Single mutations in a minibinder against a DUF3090 domain-containing protein

A helical glutamine stood out in the site on the target, a DUF3090 domain-containing protein, where it hydrogen-bonded to the backbone of a 72-residue minibinder. All structures and binding effects described here were computed, and none was measured experimentally.

Target sequence: MIDFGLVDAVDAEAIGQPGQRTFRLRARSGDSYAALWIEKEQLAQLGRLFSQLLAERSKLRGQPTTPVETVGNFPQRAQVDMQVARLGMDYDGDAEQLILLADDQSAMERGDTPAFRMAMSRDQAVATIRLIEEIVTAGRPVCPMCKQPLNFEGEQHFCPHTNGHSKELEVPPVEDDEPEDE

Starting binder: MDEELKREVREYFEEANKGAKKNGRKIFYLPYALDVLRELYRKGKVPYSRKIADRISEILYEEVIEGLRRAQ

Backbone model:
Amino acid sequence: MIDFGLVDAVDAEAIGQPGQRTFRLRARSGDSYAALWIEKEQLAQLGRLFSQLLAERSKLRGQPTTPVETVGNFPQRAQVDMQVARLGMDYDGDAEQLILLADDQSAMERGDTPAFRMAMSRDQAVATIRLIEEIVTAGRPVCPMCKQPLNFEGEQHFCPHTNGHSKELEVPPVEDDEPEDE
Amino acid sequence: MDEELKREVREYFEEANKGAKKNGRKIFYLPYALDVLRELYRKGKVPYSRKIADRISEILYEEVIEGLRRAQ
């Protein structure tokens, strides 16, 4: 098991083009870095659980947060760089720390779990939750004029309302295609 | 339907967390809600829908929170 303890920094990011983005949590502890690659909906699930857990357990709920460090420039080689197959969690009420555990498929098959552990402060968790919400609620970008879905932001396409002008208007997200219910 | 869904999700959660203790400490794994949905759909228990996936997520949150509460 690799254990970062209370990290110096943690965040979430989306990488790649709209519609083909991959998502990861990043962490820094001293000179060590971790990247945890997580599917969009699993990252969203995690962010909502973090929010609920803090609301239930944190003695600091409702108080303003203080700024936290960013992970910063990420190295070409990280000590941890895994495709997450399973997430686990714990809450240390005495330390006011949220604990995240992660396993890849290989660790699960070997029974060598948990493979990775880190802790984050309440302020770090709140900042990460906000980042998760921002990146996972960004649906496929749409042209604000014609509402046509795009493969990536800024994609040039034929639009009956655009004669070569840039568009900066924000438009409410297009509703996701769902598995049907009802 | 909701009580039956809760029972199915709890069974999945308990199986996923079976034998998850390490060094006397219970670890609470959070199953991916779409994996649970796919399994229940495969068994014919639920339709494949986003509404049910969201409900599964809520039930899983309740199980993790309750498990952490009991572990204290």

Near this glutamine, Q45, binder F28 and L30 formed backbone hydrogen bonds with target strand residues M89 and L87, while binder helix 3 lay against target L49 and L53. Each round compared one mutation with the reference, the best design up to that point.

In round 1, the prediction was that affinity would fall should the binder carry P31→N. The backbone of this loop proline had hydrogen-bonded to target Q45. The variant could not be placed reliably, so its contacts were unknown, but proline's rigidity may have held the loop in shape.

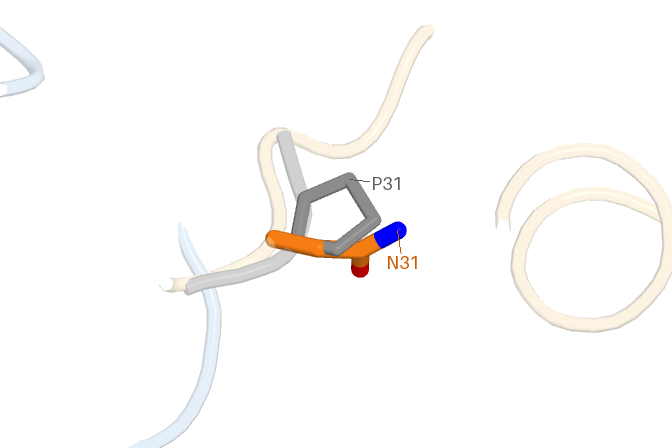
P31→N laid onto the earlier pose, with the old side chain gray and the new one orange (target residues, blue in other close-ups, are too distant to appear). Here and below, any dashes link polar atoms that lie close in one sampled model; some don't hold up in repeat predictions, and the text doesn't count them.

For Y32→N in round 2, the bottom line was essentially unaffected predicted binding. The loop tyrosine had rested against target E39, E41 and Q42. In a shifted pose, asparagine still touched Q42 and hydrogen-bonded to E39, perhaps compensating for the missing ring.

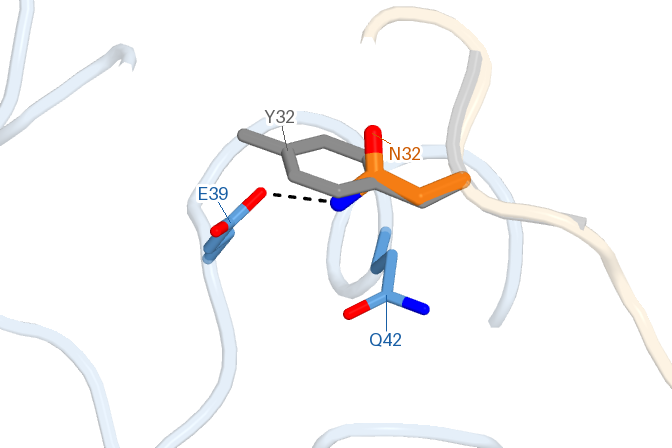
Y32→N with target E39 and Q42, the old binder laid onto the new pose.

The K22→L variant of round 3 was predicted to bind far more tightly than the reference. The loop lysine had only grazed target P114, whereas leucine settled against both P114 and M1. A hydrophobic side chain probably suited these nonpolar residues better than a charged one. The mutation was carried forward.

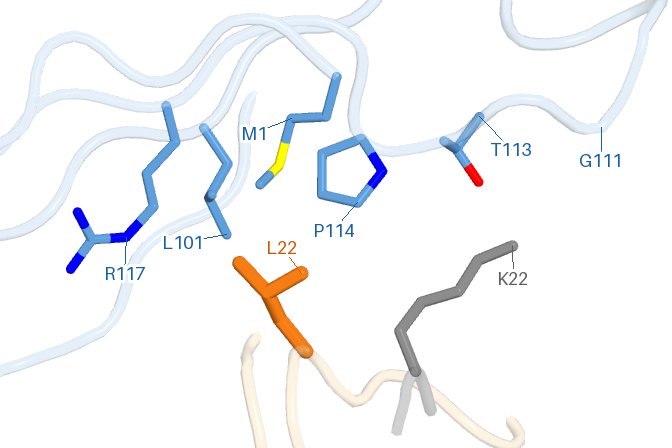
K22→L with target M1, L101, P114 and R117.

In round 4, the E62→R variant showed much better computed binding. The glutamate, on helix 3, had no stable partner, but arginine formed a salt bridge with target E56. Reversing the charge plausibly replaced repulsion with attraction, although binder I65 lost its contact with E56. R62 joined L22 in the reference.

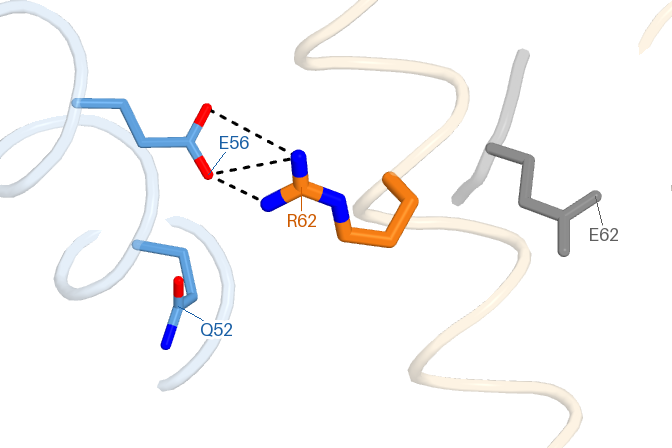
E62→R with target Q52 and E56.

The binder bearing Y32→W in round 5 was expected to hold the target far less well than the reference. By now the tyrosine hydrogen-bonded to target E39 as well as touching E39, E41 and Q42. Tryptophan retained only Q42, suggesting that its larger ring fitted this polar patch poorly.

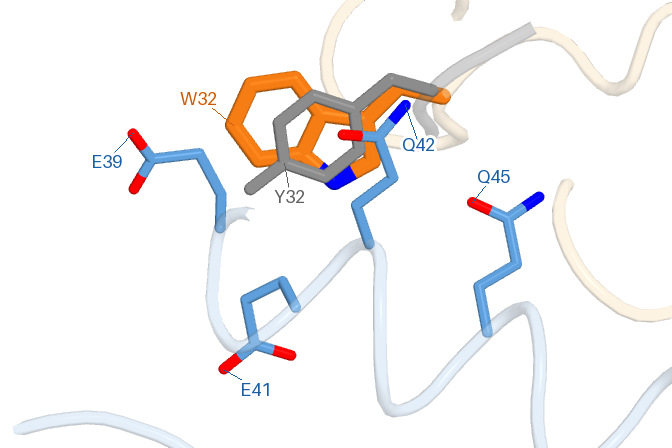
Y32→W with target E39, E41, Q42 and Q45.

With Y48→Q in round 6, predicted affinity held steady. The loop tyrosine had leaned on target F152 and P172, while glutamine found no lasting partner. Binder R50 also lost touch with target N151 and F152, so these peripheral contacts seemed to contribute little.

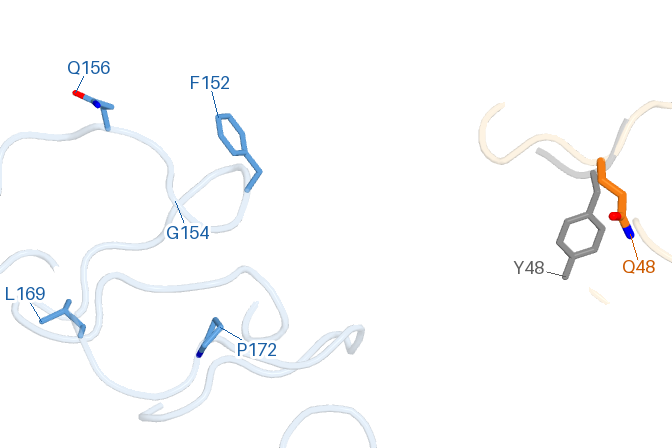
Y48→Q with target F152, L169 and P172.

For V64→M in round 7, the result was much poorer modelled binding. Both side chains reached from helix 3 to target L49 and M89, so the partners alone did not explain the loss. The longer, more flexible methionine may have crowded a space suited to compact valine.

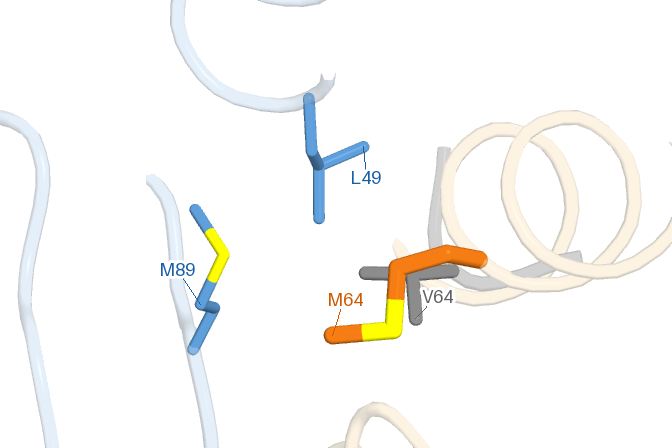
V64→M with target L49 and M89.

The R38→Y variant of round 8 showed about the same predicted binding. Arginine, on helix 2, had merely brushed target E39, and tyrosine made no persistent contact, consistent with a position at the margin of the interface.

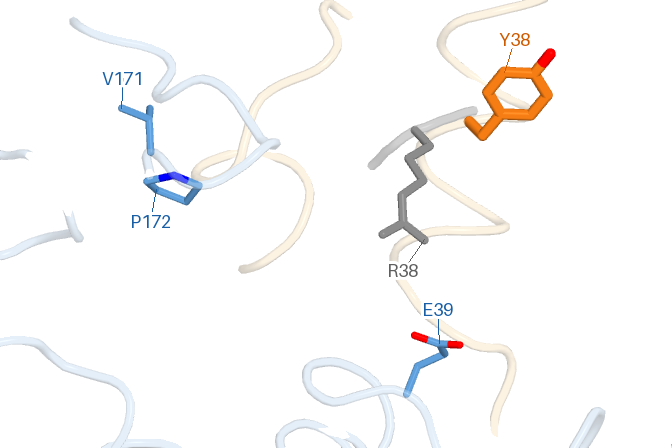
R38→Y with target E39, V171 and P172.

In round 9, the binder bearing D54→W was computed to stick far less well than the reference. The helix 3 aspartate had no regular contact, whereas tryptophan lay against target R48. The peripheral contacts of binder Y48 and R50 with target F152 and N151 disappeared, but this had been harmless in rounds 6 and 8. Added bulk, or the loss of negative charge near R48, was a likelier cause.

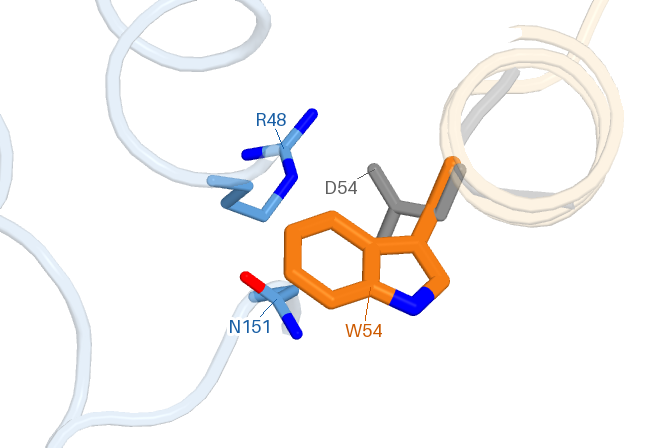
D54→W with target R48 and N151, the old binder laid onto the new pose.

When the binder carried Y32→S in round 10, predicted affinity fell sharply. Serine kept the hydrogen bond to target E39 but none of the ring's packing. The pose shifted, and binder P31 lost its backbone hydrogen bond to target Q45. Bonding to E39 alone was apparently insufficient.

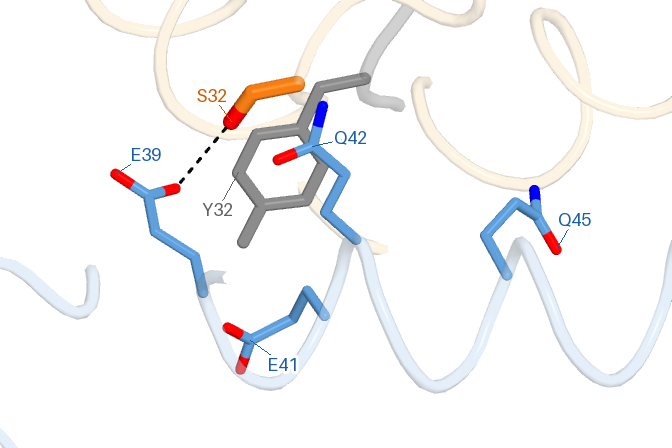
Y32→S with target E39, E41, Q42 and Q45.

The verdict on Y32→K in round 11 was poorer computed binding. Lysine gave up tyrosine's contact with target E41, but formed a salt bridge with E39 and still touched Q42. The binder shifted, losing the hydrogen bond from its Y29 to target R86 and the packing of its L30 against target L49. These losses may have outweighed the new polar contacts.

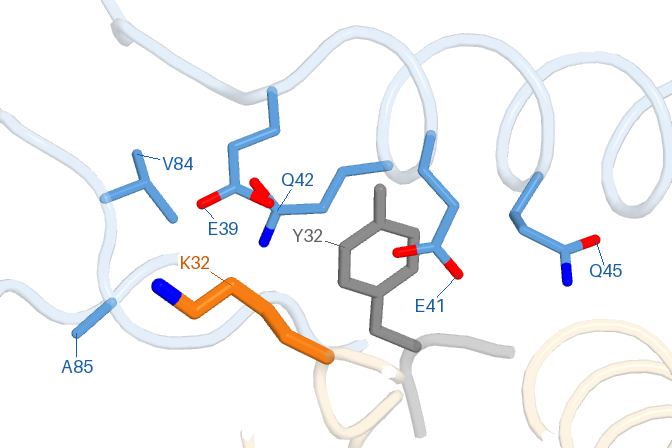
Y32→K with target E39, E41, Q42 and Q45.

In round 12, the F28→V variant was predicted to bind less tightly than the reference. This loop position kept its backbone hydrogen bond with target M89, and the contacts offered no clear reason for the decline.

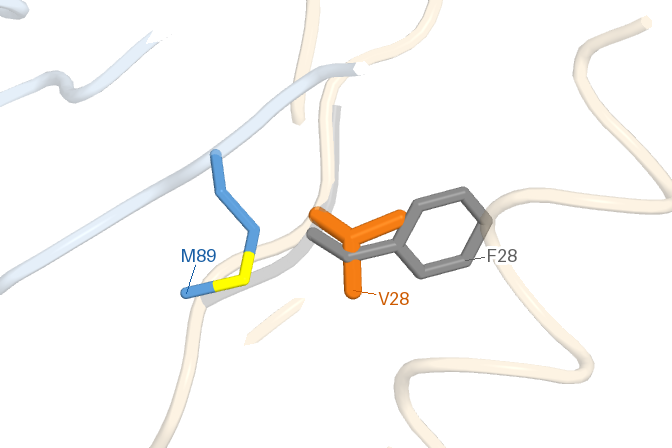
F28→V with target M89.

The Y48→M variant of round 13 showed essentially unchanged modelled binding. Like glutamine, methionine lost the tyrosine's contacts with target F152 and P172. Tolerance of both a polar and a nonpolar replacement again suggested that these were dispensable.

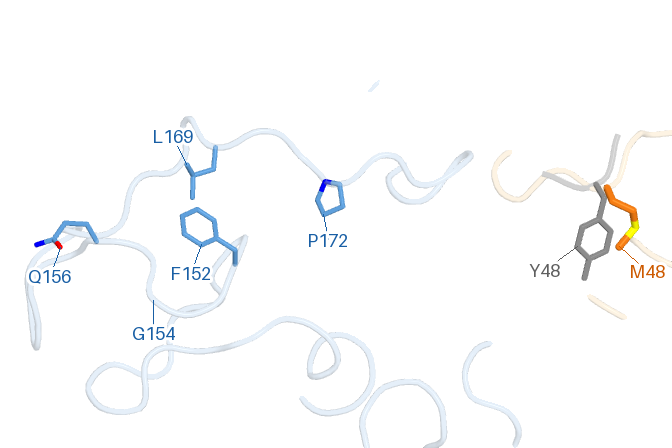
Y48→M with target F152, L169 and P172.

The binder bearing Y61→I in round 14 was expected to hold the target better than the reference. On helix 3, isoleucine met the same target residues as tyrosine, R48, L49 and Q52, and binder S57 gained a hydrogen bond to R48. The smaller aliphatic side chain may have let the helices fit together more closely. The mutation was kept.

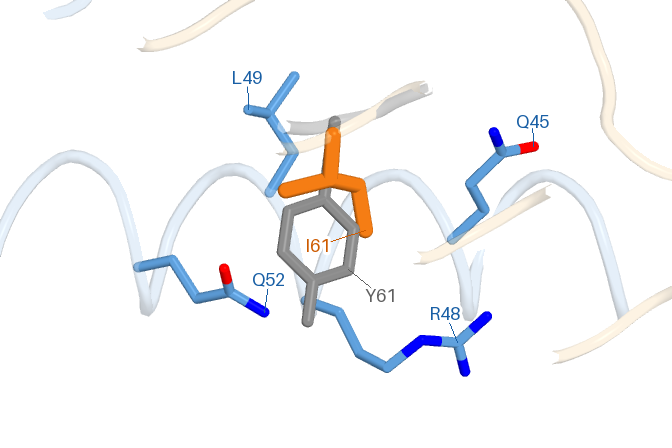
Y61→I with target Q45, R48, L49 and Q52.

With L68→I in round 15, predicted affinity stayed about level, and leucine was retained. Isoleucine at this helix 3 position preserved the contacts with target L53 and D90 but lost that with M89. Its similar size and hydrophobicity probably sufficed.

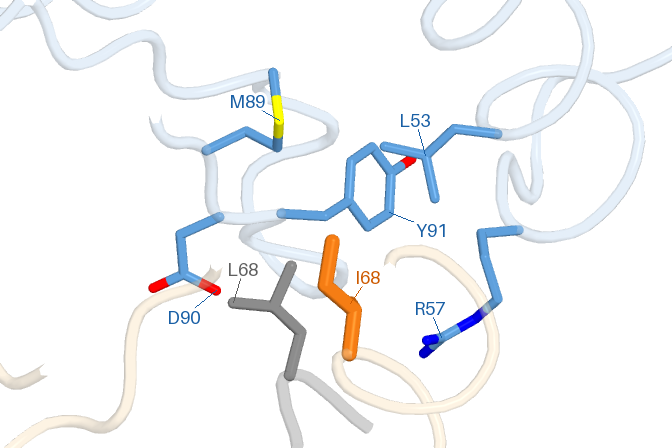
L68→I with target L53, M89 and D90.

The best design combined K22→L, Y61→I and E62→R. It was predicted to bind far better than the starting binder, and its interface was modelled with confidence.

Final binder: MDEELKREVREYFEEANKGAKLNGRKIFYLPYALDVLRELYRKGKVPYSRKIADRISEILIREVIEGLRRAQ

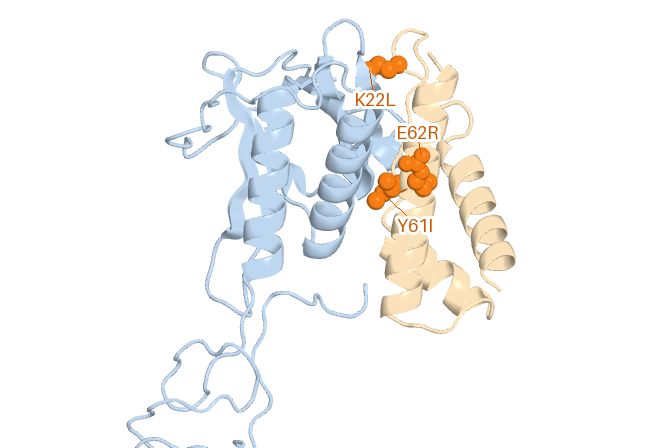
The final complex, with the target pale blue, the binder pale orange and the side chains that differ from the start as orange spheres.

Overall, the predictions favored a binder loop whose backbone, from F28 to A33, bonded to target M89, L87 and Q45, with phenylalanine preferred to valine at 28 and proline to asparagine at 31. Binder position 32 appeared to need a side chain that engaged both target E39 and Q42: tyrosine served, as did asparagine in the starting design, whereas lysine was worse despite reaching both, and serine and tryptophan were much worse.

Against target L49, L53 and M89, the predictions favored branched aliphatic residues on helix 3, with isoleucine at 61, valine at 64, and leucine or isoleucine at 68. The largest computed gains came from hydrophobic leucine at 22, facing target M1 and P114, and positively charged arginine at 62, facing target E56. Methionine at 64 and tryptophan at 54 were strongly disfavored, while binder positions 38 and 48 were indifferent to the replacements tried.